The binder covers a mostly hydrophobic surface on a bacterial DUF4160 domain-containing protein. The patch runs from strands and loops near the target's N-terminus across to a helix near its C-terminus, with charged and polar side chains around the edges. All structures here are computed, and each effect on binding is a judgment drawn from how a prediction model rates the interface, with nothing measured.

Target sequence: MPVILIVGPYRFFFYSNEGNPVKAPHIHVRSQDGEAKISLVEPYGVLLNAGFSAQELRKICKLVQEKRDILKGAYHDYFA

Starting binder, a 90-residue minibinder: NNKKIIVIIIIIIIITKMKKIEKKMKKLEKISAKILKKIMKIIHDDSKEARKEKKKLFKQLYYYVDKKSKLMDKYYPLYDRLKKIIKKNQ

Here is the predicted structure of the unmutated complex.
Amino acid sequence: MPVILIVGPYRFFFYSNEGNPVKAPHIHVRSQDGEAKISLVEPYGVLLNAGFSAQELRKICKLVQEKRDILKGAYHDYFA
Amino acid sequence: NNKKIIVIIIIIIIITKMKKIEKKMKKLEKISAKILKKIMKIIHDDSKEARKEKKKLFKQLYYYVDKKSKLMDKYYPLYDRLKKIIKKNQ
Repeated sequence: MPVILIVGPYRFFFYSNEGNPVKAPHIHVRSQDGEAKISLVEPYGVLLNAGFSAQELRKICKLVQEKRDILKGAYHDYFA
Repeated sequence: NNKKIIVIIIIIIIITKMKKIEKKMKKLEKISAKILKKIMKIIHDDSKEARKEKKKLFKQLYYYVDKKSKLMDKYYPLYDRLKKIIKKNQ
């Protein structure tokens, strides 16, 4: 379960068991307030949310957008 | 009054521990930021040489980011404990 990027309180990571079958690239984000699953491809957005407020999800999605290239690169590195 | 002094000492101990962890995390962030810059220079390069280099760089990135993540596991319980002490003593 690698943490691949940390921005402030947010840890961006993969679950090791999500690489089979072939799925659209996604990333999990965790902090002390919750966990979310975010799409790395269109349609962009929150795939799952546990504990984050709408305001915090907006901030998380903005971070994912800013870091999209490295997150997608890490996804393909880890699962390919 | 002894209670008040004990609370202050506990707060100081927690803050001191948090600052030591913050310093370690800052050092790790500097290292991982340099590795990240190297990856970003070749993120879109699909050559065999670039894919091999990216594999090496991602392995290094995961190592240092994992070290920082473990420090966060120590840090945030202290942060939560401090918040509770401050709230209780309002």

Helix 1 of the binder and the loop after it lie against the target's helix, while helix 2 spans the patch. Each round mutates the best design so far and is compared with it.

## Round 1: K54I+Y62W

Problem: What does K54I+Y62W do in the binder's helix 2?

Solution: Predicted affinity is much lower. Y62 packs against target I4 and hydrogen-bonds to target D77. Tryptophan keeps I4 and reaches target Y78, but lacks the hydroxyl and loses the bond. Binder K55 also loses its bond to the D77 backbone, and position 54 stops grazing that residue. Weaker anchoring at D77 may be the cause, though the mutations cannot be separated.

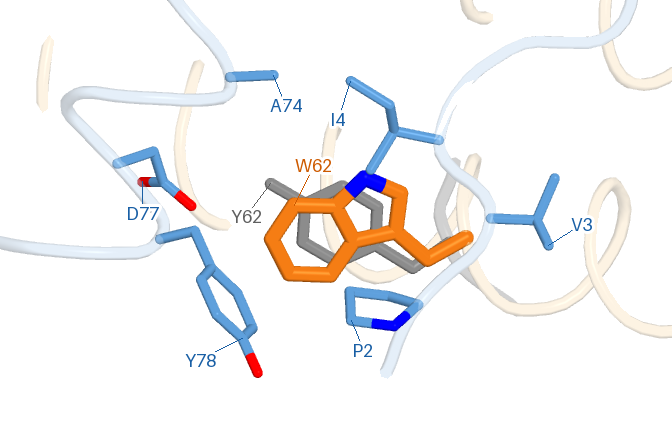
Y62W near target I4, D77 and Y78, with the old side chain gray, the new one orange and target residues blue. In every panel, a dashed line is a polar contact in that particular model; the text goes by what most predictions agree on, which may be fewer bonds.

## Round 2: E29D

Problem: Does shortening an acid in helix 1 with E29D matter?

Solution: Predicted affinity is essentially unchanged. Glutamate only brushes target I6 and aspartate makes no lasting contact, so there seems little to lose. The starting design stays.

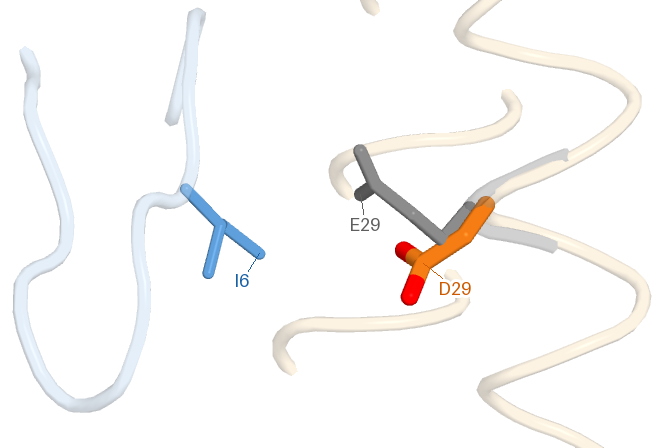
E29D beside target I6.

## Round 3: K54R+S69F

Problem: How does helix 2 take the larger side chains of K54R+S69F?

Solution: The predicted effect is strongly negative, and the binder can no longer be placed reliably. K54 only skims target D77, whereas binder S69 sits against target V3 and hydrogen-bonds to target R11 through backbone and side chain. Phenylalanine may crowd that spot, but K54R could contribute too.

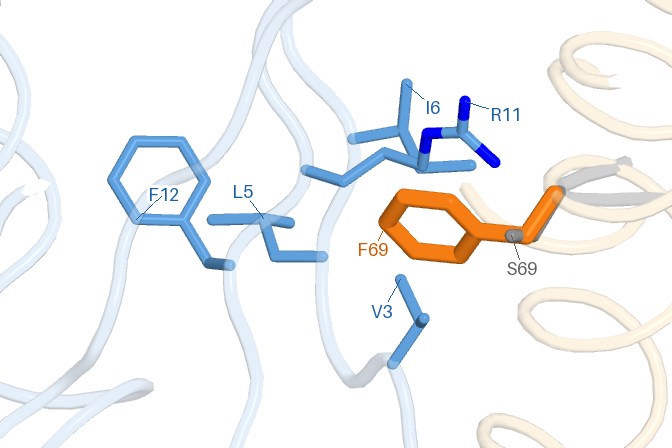
S69F laid onto the earlier design's pose, near target V3, I6 and R11.

## Round 4: D73E+Y76M

Problem: What happens with D73E+Y76M, farther along helix 2?

Solution: Predicted affinity falls sharply, with no trustworthy binding arrangement. Binder D73 forms a salt bridge with target R11, and Y76 rests on target P9 and Q32. Glutamate keeps the charge at a longer reach, and methionine gives up the flat ring. Either could upset the fit.

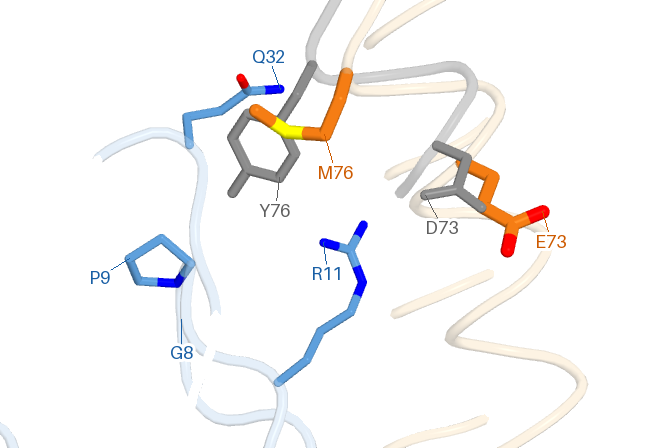
D73E and Y76M near target P9, R11 and Q32.

## Round 5: S69E

Problem: What does S69E, a new charge in helix 2, do alone?

Solution: The predicted effect is heavily negative, and the modelled complex becomes uncertain. An acid might seem a natural partner for target R11, but serine already bonds to it while nestling against target V3. A compact polar group probably suits this space better.

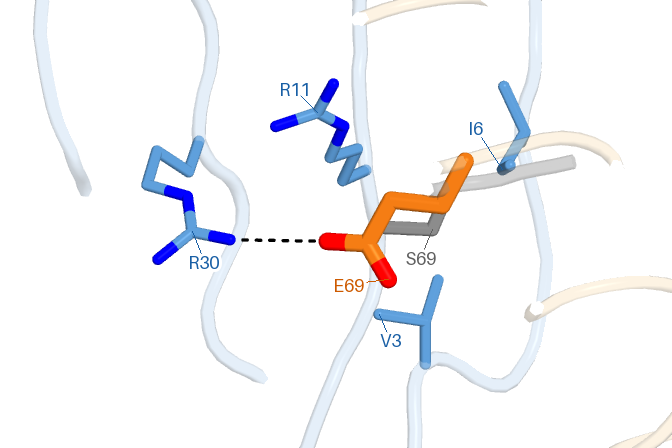
S69E near target V3 and R11.

## Round 6: Y62I+Y76D

Problem: How does the binder fare when Y62I+Y76D replaces two tyrosines?

Solution: Predicted affinity is lower. I62 packs on target P2 and I4 but cannot hydrogen-bond to target D77. D76 trades packing on target P9 and Q32 for a salt bridge to target R11. Binder K55 also loses its bonds to D77, and binder M72 leaves P9. The new charge pair apparently cannot cover these losses.

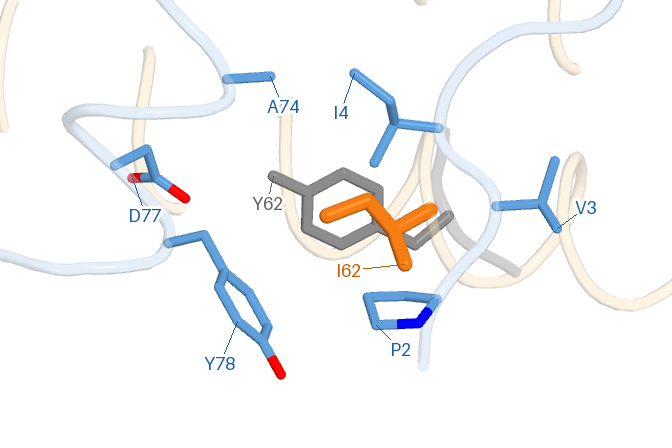
Y62I near target P2, I4 and D77.

## Round 7: M40A+K55E

Problem: What comes of M40A+K55E, one mutation in each helix?

Solution: The predicted effect is negative. Alanine hardly reaches target I70, which methionine covered. Reversing the charge at 55 removes the salt bridge and backbone hydrogen bond to target D77, and puts acid near acid. Binder F58 also slips off I70, although binder L36 gains target L5. Both mutations are plausible causes.

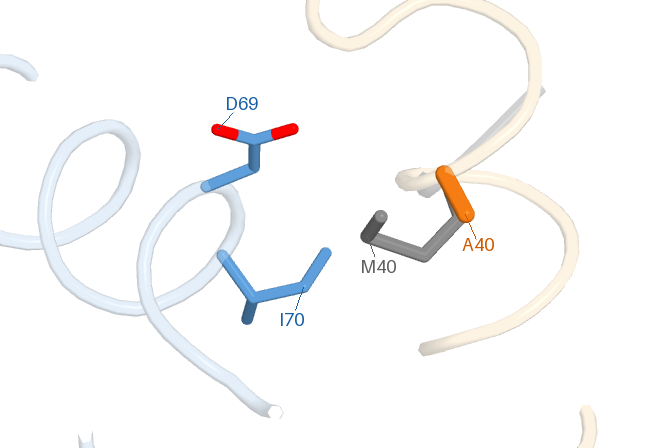
M40A near target D69 and I70.

## Round 8: M25F

Problem: Does an aromatic ring in helix 1, M25F, change anything?

Solution: Predicted affinity is higher, and M25F is carried forward. Methionine has no consistent target contact, while phenylalanine just reaches target I6. A ring suits that nonpolar neighbor, but so light a touch explains little by itself.

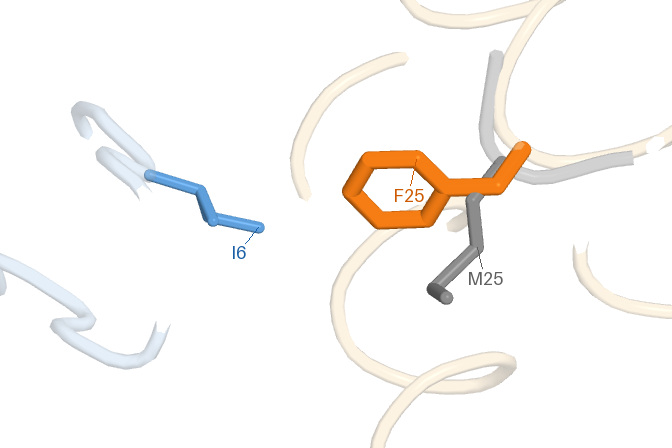
M25F beside target I6.

## Round 9: S32V

Problem: What follows from S32V, a polar-to-nonpolar swap in helix 1?

Solution: The predicted effect is positive, so S32V joins M25F. Neither side chain holds a contact with the target. Elsewhere, binder L36 gains packing on target L5, while binder K68 eases off target I6 and binder S69 off target V3. Valine may act indirectly, by changing how the binder's helices sit together.

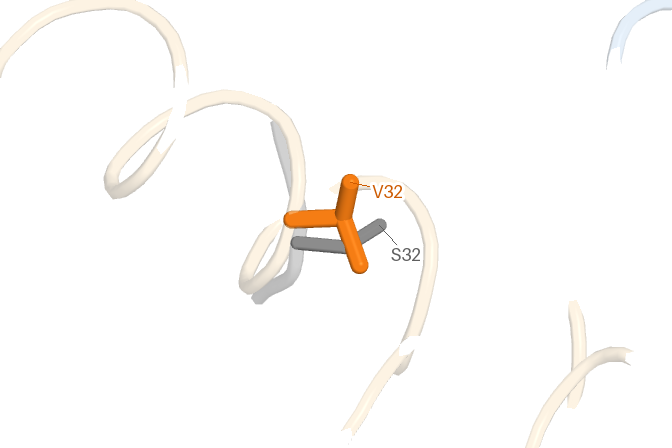
S32V, with no target residue close enough to be drawn.

## Round 10: K55R

Problem: Does it matter which base sits here in helix 2, as K55R asks?

Solution: The predicted effect is neutral. In the best design so far, lysine hydrogen-bonds to the backbone of target D77. Arginine instead packs against D77 and forms a salt bridge. Either positive side chain seems to serve, and lysine stays.

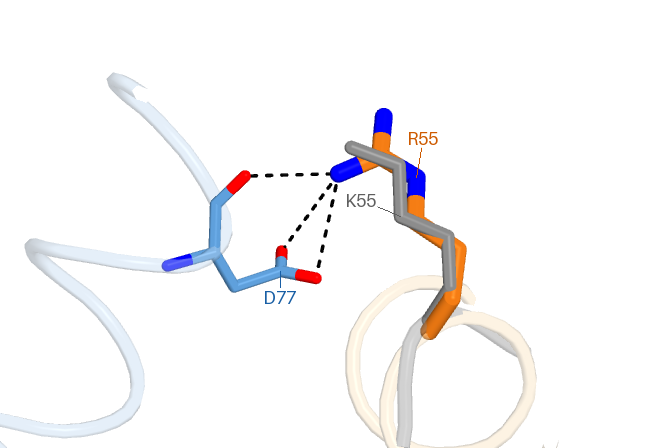
K55R beside target D77.

## Round 11: I39Y

Problem: How does I39Y play out late in helix 1?

Solution: Predicted affinity drops steeply. Tyrosine packs on target I70 just as isoleucine does, but binder H44 loses its hydrogen bond to target D69, K55 loses the target's D77 backbone, and F58 loses I70. The bulkier ring may nudge its neighbors off the target's helix.

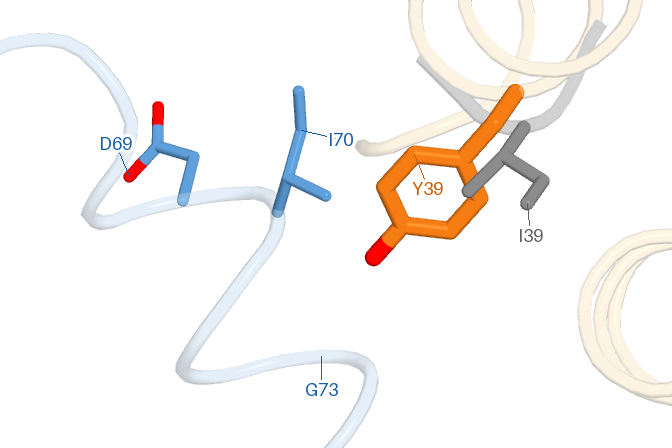
I39Y near target D69, I70 and G73.

## Round 12: M72G

Problem: What happens when M72G removes a side chain from helix 2?

Solution: A strongly negative effect is predicted. Methionine lies across target I6, P9 and R11, and glycine keeps none of that packing. Binder Y76 also loses target Q32. The mutation probably leaves a gap, and glycine tends to loosen helices as well.

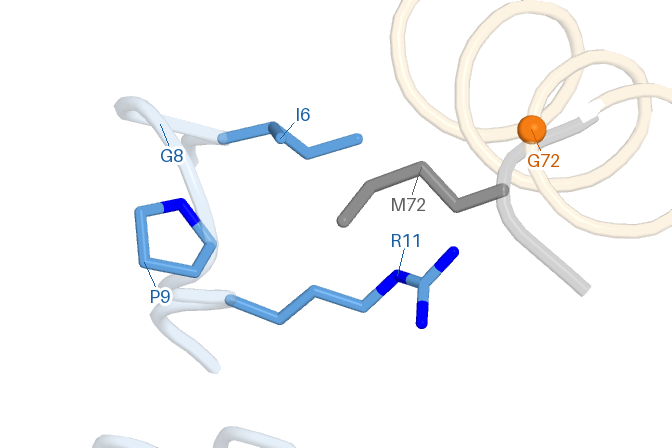
M72G near target I6, P9 and R11.

## Round 13: V65I

Problem: Does one extra carbon, V65I, register in the middle of helix 2?

Solution: Predicted affinity is far lower. Both side chains pack against target V3, I4, L5 and I6, so the contacts do not explain the result. Valine may already fill the space along this strand.

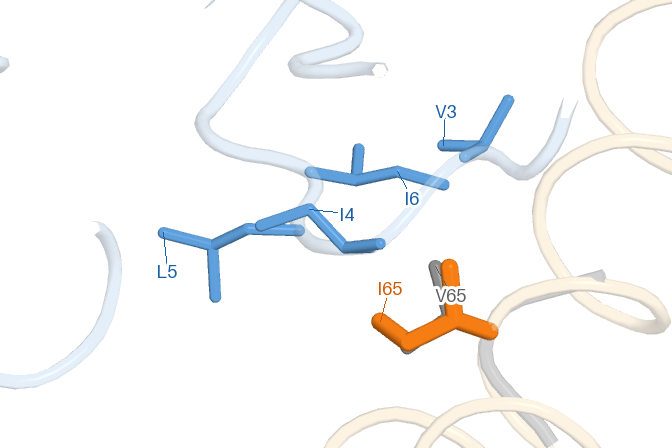
V65I against target V3, I4, L5 and I6.

## Round 14: F58V

Problem: What is the effect of F58V, a smaller hydrophobe in helix 2?

Solution: The predicted effect is severely negative, leaving no dependable model of the complex. Phenylalanine spreads over target I70, G73, A74 and D77. The small glycine and alanine leave an opening on the target's helix that a ring can fill and valine probably cannot.

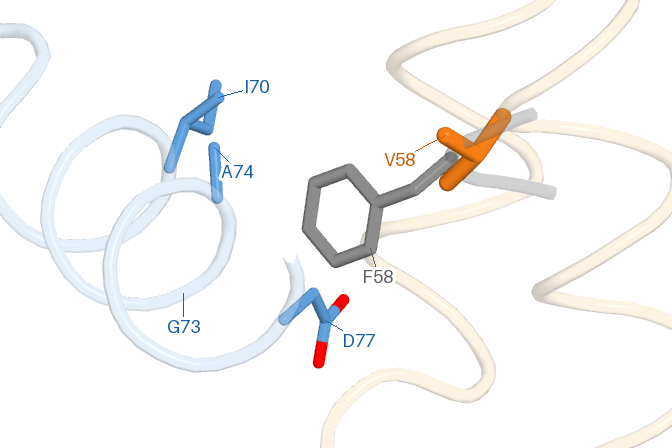
F58V near target I70, G73, A74 and D77.

## Round 15: K68Q+D80N

Problem: What does swapping two charges for amides, K68Q+D80N, do in helix 2?

Solution: Predicted affinity rises, and both mutations are kept alongside M25F+S32V. Position 68 only grazes target I6 before and after. D80 has little contact with target Q32 by this stage, whereas N80 hydrogen-bonds to it. Amides pair well because each can donate and accept, but the gain belongs to the two mutations together.

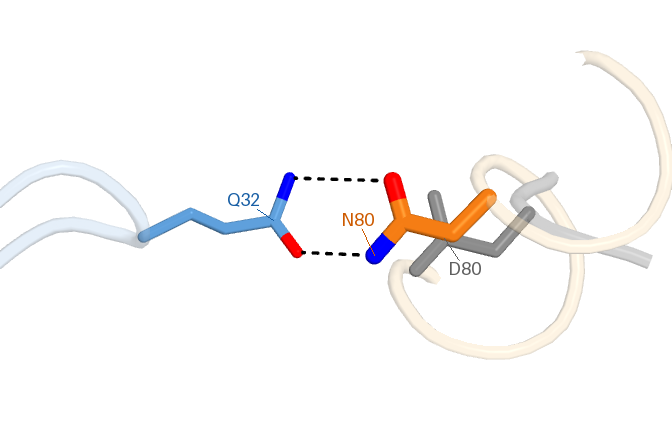
D80N beside target Q32.

## Round 16: T16I

Problem: How about T16I, early in helix 1?

Solution: Predicted affinity stays about level. Neither threonine nor isoleucine engages the target, which fits the lack of effect. The mutation is left behind.

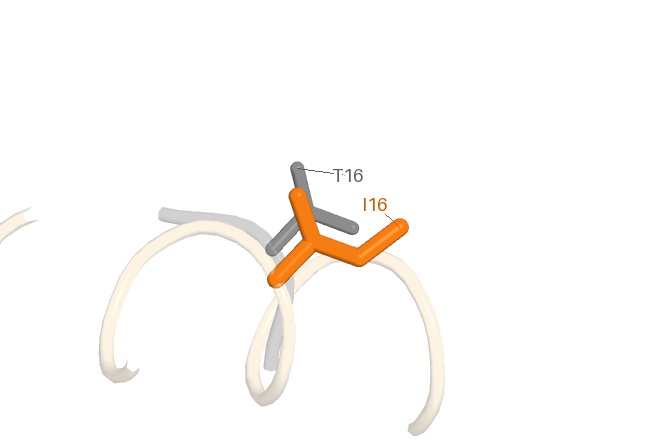
T16I, with no target residue near enough to be drawn.

## Round 17: Q68H+R81K

Problem: Where does Q68H+R81K, both in helix 2, take the design?

Solution: The predicted effect is strongly negative. Histidine packs against target I6, which glutamine only brushes, and position 81 stays clear of the target either way. The contacts offer no explanation, and closer packing is evidently no guarantee of a better prediction.

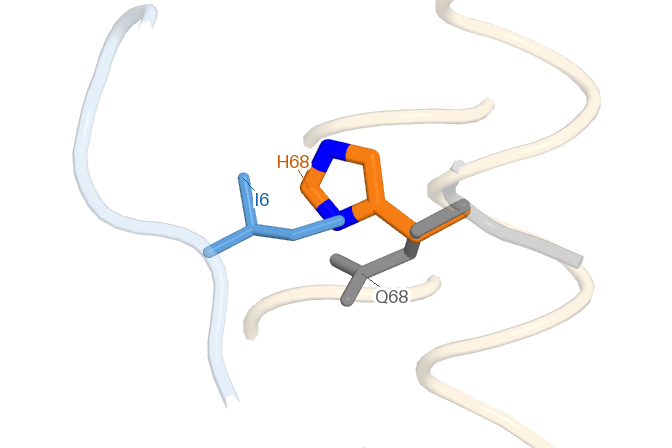
Q68H beside target I6.

## Round 18: S69T+M72K

Problem: What does S69T+M72K do across one turn of helix 2?

Solution: Predicted affinity is lower. Threonine loses serine's hydrogen bonds to target R11 and only skims target V3, I6 and R11. Lysine keeps I6 and bonds to the backbone of target G8, but abandons target P9 and R11. Binder F25 gains packing on I6, while binder K55 and N80 lose their hydrogen bonds. The loosened hold on R11 may matter, and both mutations share in it.

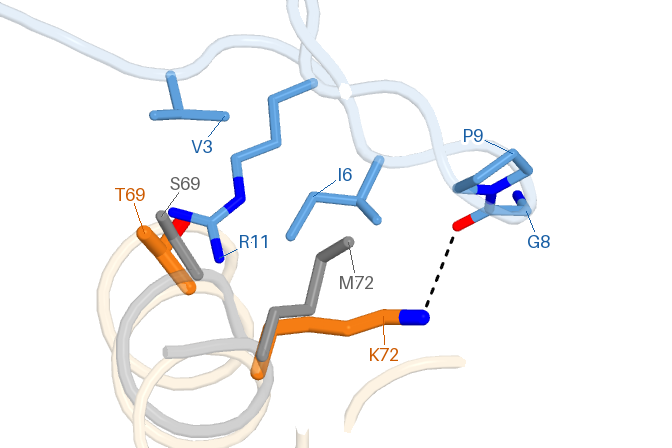
S69T and M72K near target V3, I6, G8, P9 and R11.

## Round 19: I39V+Q68F

Problem: What results from I39V+Q68F, shrinking a side chain in helix 1 and enlarging one in helix 2?

Solution: Predicted affinity is much lower, and no convincing placement emerges. Valine may cover target I70 less well than isoleucine, while phenylalanine adds bulk where glutamine lightly touches target I6. Their separate effects are unknown.

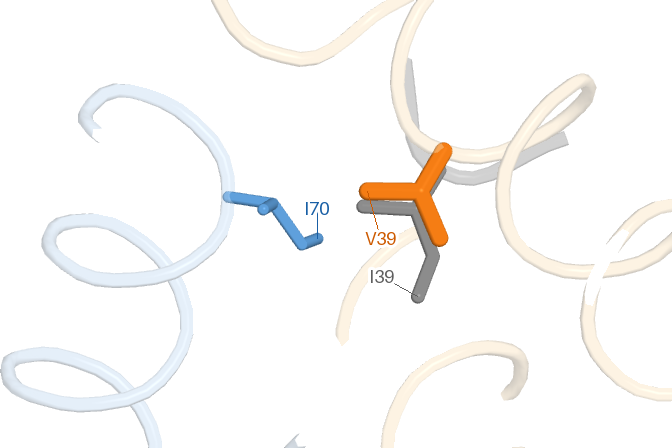
I39V beside target I70.

## What this target wants

The best design overall carries M25F+S32V+K68Q+D80N. Its predicted affinity is far higher than the starting design's, and its interface is modelled with confidence.

Final binder: NNKKIIVIIIIIIIITKMKKIEKKFKKLEKIVAKILKKIMKIIHDDSKEARKEKKKLFKQLYYYVDKQSKLMDKYYPLYNRLKKIIKKNQ

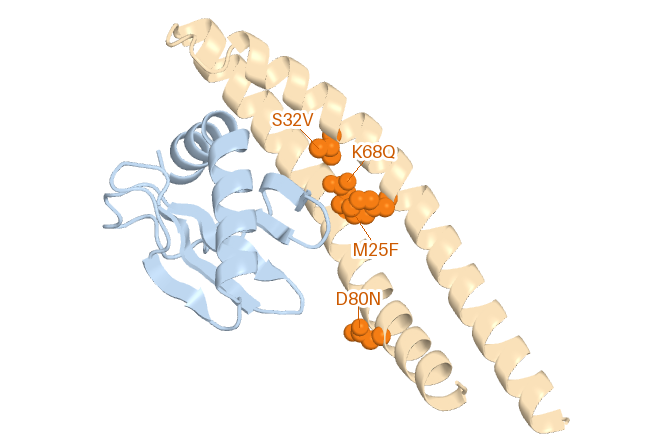
The whole final complex, with the target pale blue, the binder pale orange and side chains that differ from the start as orange spheres.

The predictions favor a closely fitted hydrophobic center. On the target's helix, that means the ring of binder F58 over G73 and A74, with binder L36, I39 and M40 around I70. On the target's strand and loops, it means a compact valine at binder position 65 and a long nonpolar methionine at 72.

Around that center, they favor matched polar partners. Target D77 takes a base at binder position 55 and the hydroxyl of binder Y62, while target D69 takes binder H44. Target R11 pairs with the binder's small S69 and acidic D73, and target Q32 with binder Y76 and N80. Apart from positions 55 and 69, these preferences rest on modelled contacts and paired mutations.

The predicted gains come from the margins: nonpolar residues at binder positions 25 and 32, and amides at 68 and 80 together. The predictions argue against extra bulk at 39, 65 or 69 and against trimming 58 or 72. Rings at 68 and an acid at 55 also look unfavorable, though each appears only alongside another mutation.